Nanobody variants against H/ACA ribonucleoprotein complex subunit 2

The target is H/ACA ribonucleoprotein complex subunit 2: MTVTEKEINPKAYPLASDELTNTILGTVQQAHSYKQLRKGANEATKGLSRGIAELIVLAADAEPLEILLHLPLLCEDKNVPYVFVKSKVALGRSCGVTRPVIACCIISREGSALNPQIAELKNSIEAMLI

The starting nanobody binder, numbered sequentially along its chain: EVQLVESGGGVVQPGGSLRLSCAASGFLSEFQTLSWVRQAPGKGPEWVSSILMDGSVILYADSVKGRFTISRDNSKNTLYLQMNSLRPEDTALYYCARLLDDDDDDDSSGGFVHSSQGTLVTVSS

Backbone model:
Amino acid sequence: MTVTEKEINPKAYPLASDELTNTILGTVQQAHSYKQLRKGANEATKGLSRGIAELIVLAADAEPLEILLHLPLLCEDKNVPYVFVKSKVALGRSCGVTRPVIACCIISREGSALNPQIAELKNSIEAMLI
Amino acid sequence: EVQLVESGGGVVQPGGSLRLSCAASGFLSEFQTLSWVRQAPGKGPEWVSSILMDGSVILYADSVKGRFTISRDNSKNTLYLQMNSLRPEDTALYYCARLLDDDDDDDSSGGFVHSSQGTLVTVSS
């Protein structure tokens, strides 16, 4: 915990390291470019329900954080990896918008050039879970 | 555009019960999460409870768990909060809220669209 962020809500688990965050945000930006990104908590819920979600990224500074917490539960139920990053502003920029984004969903697409990168990222995120 | 209107607030004694309603005008998909949020005088907003409209997920703040029950009636497009065993610290203006739903651009800056009114709950002897 740094002075600038006094406390990260402990419910934002697992929280990506700064290094992993850079990889996550880069992958989100590429997913946006490939039309494999759904932005927003409602769209993430939809992707999980439809079985097309590969990865859920959440922002730990959503206020209140609890508006996102159905997503970890759904991810665990659907066996989909999820991870928190510190900043909704940074996540929004990676999603290709100028406003904050508190959740997004990378969706599956057979034959996508991103599949190896998504798989590697999912492995890194799954290694964080206890 | 979905509008949310709260009702059911009032004055009760400690230990009493109230049921709040939140009527939505417009379409709410089963993939939306609706929430109750409260704000006591001089304090910031406090999340109380959320429900996923398909009914599969219900969450409560620790301070209300076991005393409050959130529910929905999708045929009436209405969200409810049953509040039992009320305490003076439950005194607040209560809002219902939803996350913004935009195809190109979901709301992520705090996630709520709440009514301008809310409904006031006062718990005092």

All structures and binding outcomes here are computed predictions rather than measurements.

Q: Round 1 changes the binder's T to H at position 33 and G to K at position 110. T33 hydrogen-bonds to and rests against target H70, while G110 grazes target E63, I67 and K88. What happens?

A: Predicted affinity is far lower than the start's. No reliable pose emerges, so the new contacts are unknown, though either larger side chain might crowd the interface.

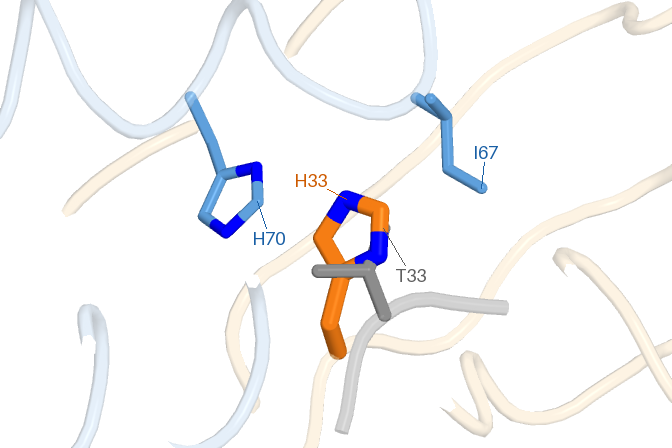
T to H at position 33 near target I67 and H70, with the old side chain gray, the new one orange and target residues blue. Each close-up shows one of several predicted models, with close polar atoms joined by dashes; the description keeps to bonds found in a majority of the models.

Q: Round 2 tries L to K at position 59 and G to S at position 110. Binder L59 lies against target L69, H70 and L73, and G110 brushes target E63, I67 and K88. How does this compare with the start?

A: The variant has lower predicted affinity. The pose shifts, K59 keeps only target L73, and S110 has no stable contact. A charged lysine probably suits this leucine-rich helix less well.

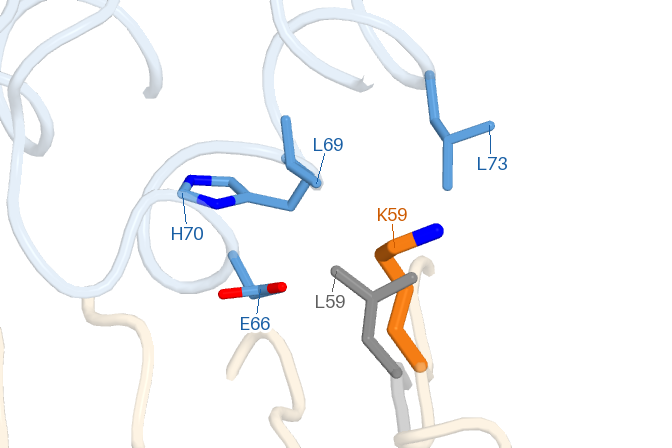
L to K at position 59, with target E66, L69, H70 and L73.

Q: Round 3 makes L to Y at position 100, D to W at position 104 and G to L at position 110. Binder L100 skims target N42, D104 has no regular partner, and G110 grazes target E63, I67 and K88. What follows?

A: Predicted affinity is lower. Y100 still only skims target N42, W104 brushes target K39 and R99, and L110 finds no lasting contact. Binder W47 also loses target P64, so the added bulk seems to buy no useful packing.

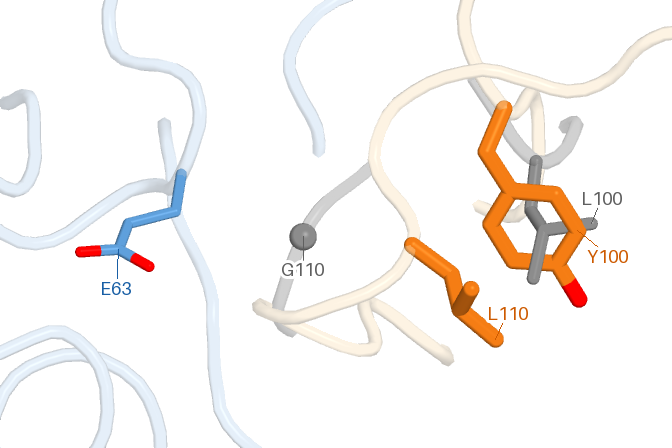
G to L at position 110 and L to Y at position 100, with target E63.

Q: Binder S35 lightly touches target I67, and binder S108 has no stable contact. What comes of round 4, with S to R at position 35 and S to D at position 108?

A: The result is lower predicted affinity, with no dependable pose to explain it. Position 35 usually has little room in a nanobody, so arginine may fit poorly.

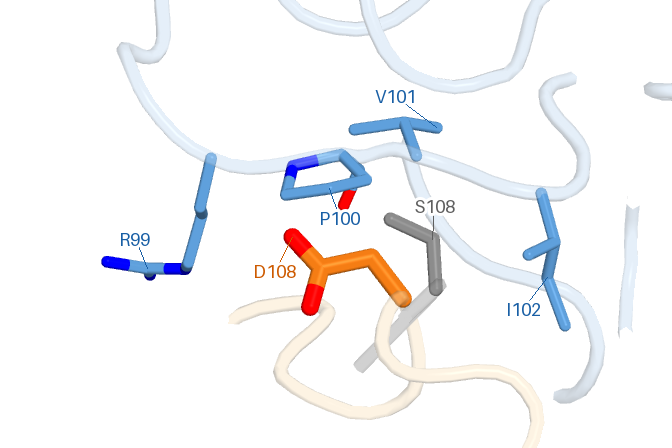
S to D at position 108, with target R99, P100, V101 and I102.

Q: Round 5 combines Q to L at position 32, L to F at position 52 and S to R at position 109. Binder Q32 grazes target N42, L52 rests on target T45, and S109 has a backbone hydrogen bond with target K88. How does it fare?

A: Predicted affinity comes out far lower. The binder cannot be placed with confidence, so contacts cannot show which substitution is responsible.

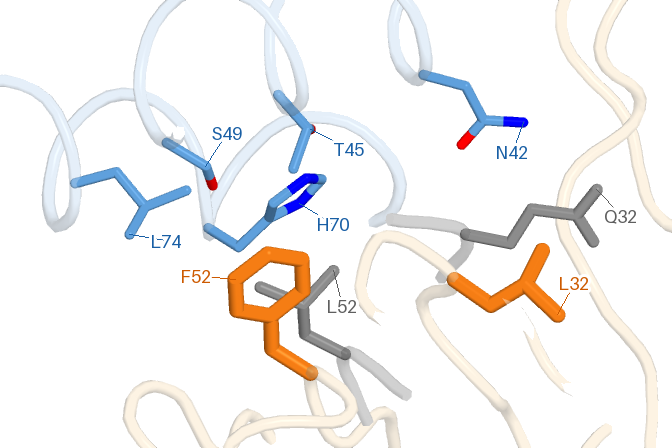
L to F at position 52 and Q to L at position 32, with target N42, T45, S49, H70 and L74.

Q: Round 6 brings L to W at position 59, S to Y at position 108 and S to L at position 109. Binder L59 meets target L69, H70 and L73, S108 has no regular partner, and S109 shares a backbone hydrogen bond with target K88. What is the effect?

A: Predicted affinity is lower, and the start remains the best design so far. The pose is uncertain, though these larger side chains may be hard to accommodate.

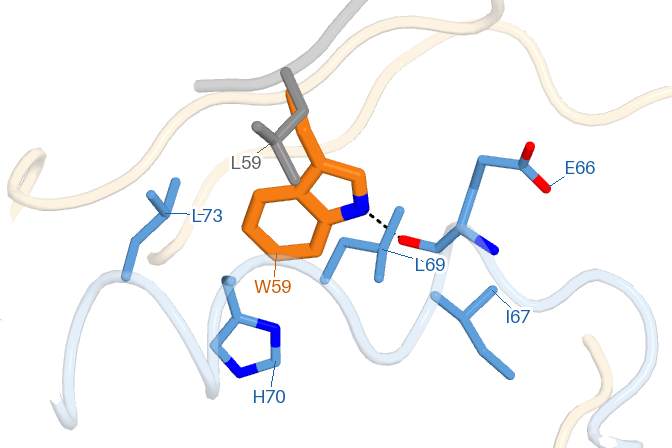
L to W at position 59, with target E66, I67, L69, H70 and L73.

Q: Round 7 tries D to P at position 106, D to G at position 107 and F to L at position 112. Binder D106 brushes target R99, D107 has no stable contact, and F112 sits against target P64 and I67. What happens?

A: Predicted affinity is higher, and all three substitutions carry forward. L112 keeps the same partners, P106 grazes target K39 and G40, and G107 grazes target P100 and V101. Binder T33 stops packing against target H70. These contacts explain little, but proline may steady the binder's long loop.

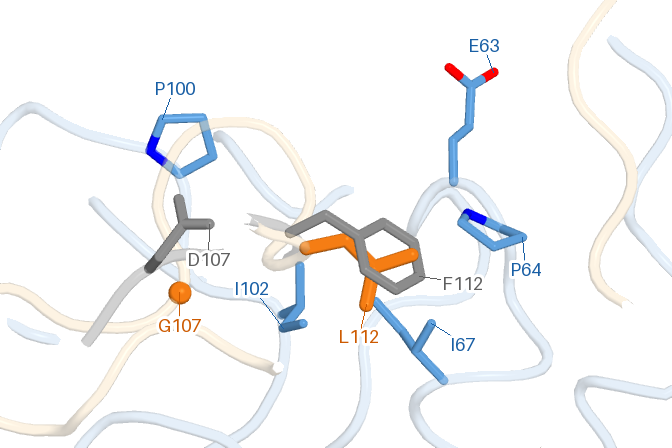
F to L at position 112 and D to G at position 107, with target E63, P64, I67, P100 and I102.

Q: In the best design so far, L99 leans on target I67 and P106 grazes target K39 and G40. What does round 8 do with L to D at position 99 and P to D at position 106?

A: It gives lower predicted affinity. D106 forms a salt bridge with target R99, but D99 only skims target N42. Losing the hydrophobic contact with target I67 may outweigh the new charge pair.

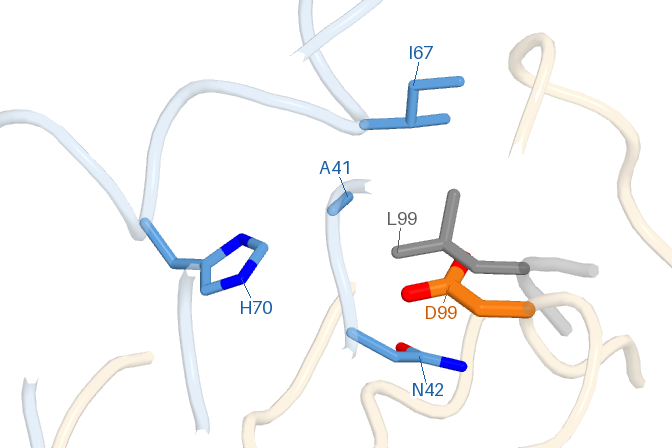
L to D at position 99, with target A41, N42, I67 and H70.

Q: Round 9 repeats L to D at position 99 and P to D at position 106, adding G to D at position 107. Binder L99 meets target I67, P106 brushes target K39 and G40, and G107 brushes target P100 and V101. What results?

A: Against the best design so far, predicted affinity is lower. D99 merely grazes target N42, D106 rests on target R99, and D107 has no lasting partner. Binder T33 loses its hydrogen bond to target H70. The missing leucine is again a plausible cause, as is the missing proline.

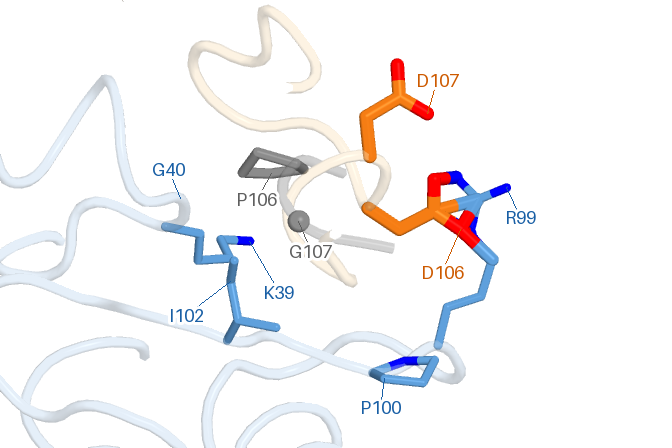
P to D at position 106 and G to D at position 107, with target K39, G40, R99, P100 and I102.

Q: Round 10 pairs D to E at position 103 with G to D at position 107. Binder D103 has no stable contact, and G107 lightly touches target P100 and V101. How does it fare?

A: With higher predicted affinity, this becomes the best design so far. Neither new side chain engages the target consistently. Binder T33 trades its hydrogen bond with target H70 for packing, and binder W47 loses target P64. The contacts do not explain the gain.

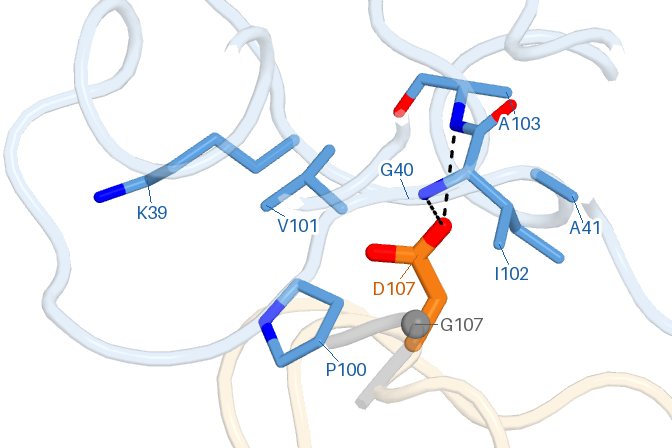
G to D at position 107, with target K39, G40, P100 and V101.

Q: Round 11 makes D to L at position 101 and S to N at position 108. Binder D101 hydrogen-bonds to target N42 and forms a salt bridge with target K46, close to the like-charged target E43. Binder S108 now skims target R99. What follows?

A: Predicted affinity is far lower. L101 has no stable contact, N108 brushes target G40, P100 and V101, and binder L52 gains packing against target H70. The aspartate's polar bonds were probably worth more than any repulsion it suffered.

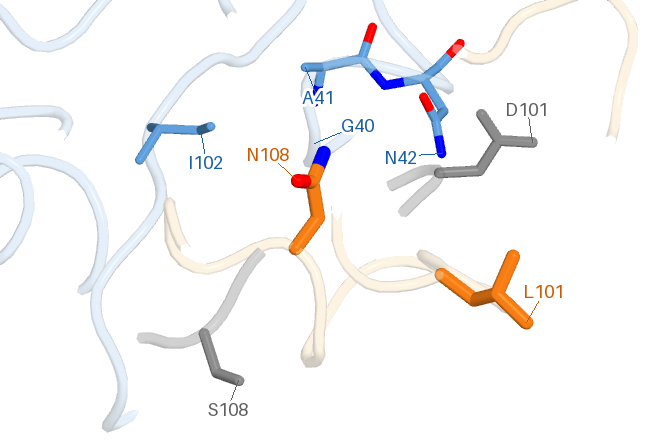
D to L at position 101 and S to N at position 108, with the old binder overlaid on the new pose near target G40, A41, N42 and I102.

Q: Round 12 tries F to D at position 31 and L to F at position 112. Binder F31 has a backbone hydrogen bond with target N42, and L112 lies against target P64 and I67. What is the effect?

A: Predicted affinity is higher, and both substitutions are kept. D31 retains the backbone bond, rests against target K46 and forms a salt bridge with target R50, while F112 adds target E63. Binder D102 gains salt bridges to target K39 and R99, although binder T33 no longer packs against target H70. Better charge pairing likely helps, but neither substitution is tested alone.

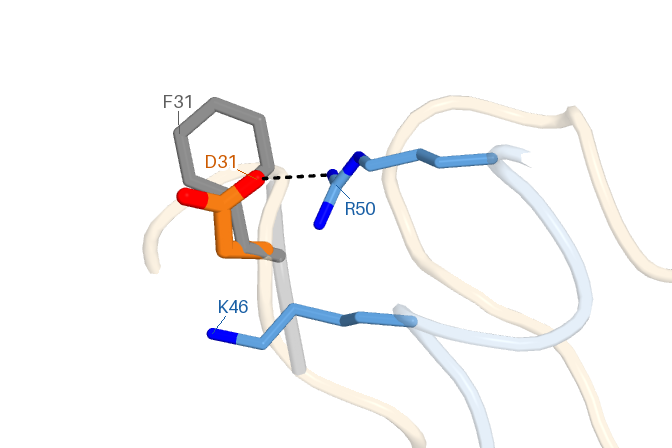
F to D at position 31, with target K46 and R50.

Q: Round 13 makes T to L at position 33 and P to D at position 106. Binder T33 now hydrogen-bonds to target N42 through backbone and side chain and rests on target T45, while P106 grazes target R99. What happens?

A: This pair has far lower predicted affinity. L33 keeps the backbone bond and meets target H70, and D106 has no regular partner. Binder D31 switches its salt bridge from target R50 to K46, binder V57 loses target S49, and binder D101 loses its hydrogen bond to target N42. Threonine's hydroxyl may help organize this polar network.

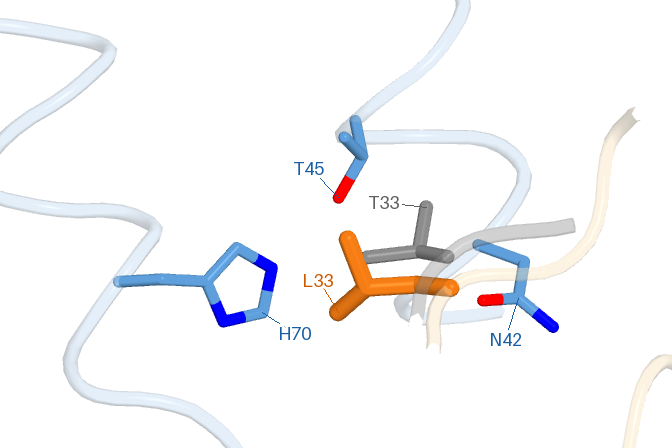
T to L at position 33, with target N42, T45 and H70.

Q: Round 14 combines T to L at position 33, D to E at position 102 and P to D at position 106. Binder T33 engages target N42 and T45, D102 forms salt bridges with target K39 and R99, and P106 skims target R99. What results?

A: Once more, predicted affinity is far lower. L33 contacts only target H70, E102 just brushes target E43, and D106 has no stable contact. Binder D31 loses its backbone bond to target N42, and F112 loses target E63. The lost polar bonds are a likely cause.

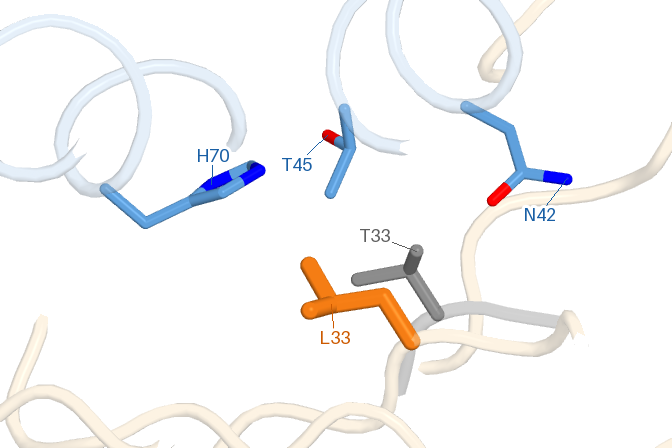
T to L at position 33, beside target N42, T45 and H70.

Q: Round 15 pairs D to V at position 31 with D to E at position 102. Binder D31 contacts target N42, K46 and R50, and D102 bridges target K39 and R99. How does it fare?

A: Predicted affinity comes out far lower. V31 keeps target N42 and K46 but loses R50, and E102 keeps target K39 but loses R99. Binder T33 shifts its packing from target T45 to H70, and binder V57 loses target S49. The broken salt bridges probably matter, though their effects cannot be separated.

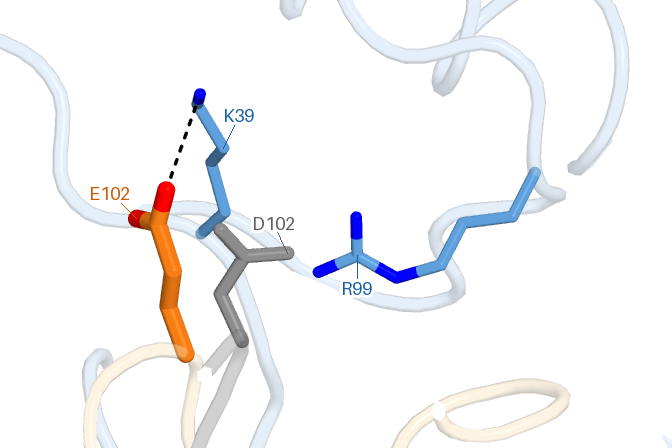
D to E at position 102, with target K39 and R99.

The best design overall comes from round 12, with a confidently modelled interface and far higher predicted affinity than the start. Its net substitutions are F to D at position 31, D to E at position 103 and D to P at position 106.

Its sequence is: EVQLVESGGGVVQPGGSLRLSCAASGFLSEDQTLSWVRQAPGKGPEWVSSILMDGSVILYADSVKGRFTISRDNSKNTLYLQMNSLRPEDTALYYCARLLDDEDDPDSSGGFVHSSQGTLVTVSS

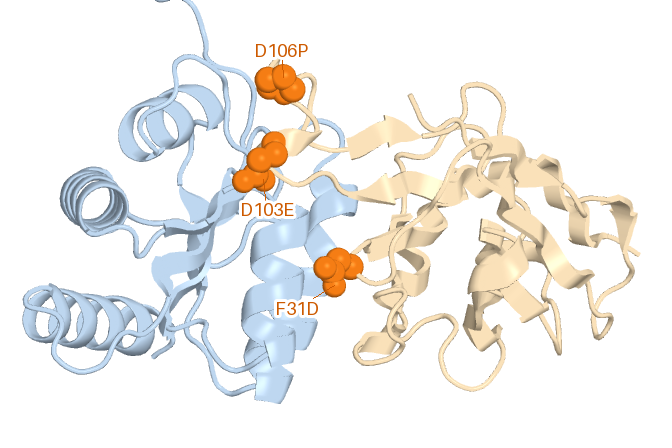
The final complex, with the target pale blue, the binder pale orange and side chains that differ from the start as orange spheres.

The predictions favor a binder that meets this target's basic residues with aspartates: position 31 for target R50, 101 for target K46, and 102 for target K39 and R99. They also favor a small hydrogen-bonding threonine at 33, which joins binder D31 and D101 around target N42.

Hydrophobic side chains carry much of the remaining modelled interface. Binder L99 and F112 cover target I67, while binder W47, V57 and L59 line the target helix bearing H70, L73 and L74. Proline at binder position 106 may help through loop shape.

Because every round changes several residues, the cautions are inferences. The predictions disfavor larger residues at binder positions 33 and 110, charge at 59 or 99, hydrophobic replacements for the aspartates at 31 and 101, and even the longer glutamate at 102.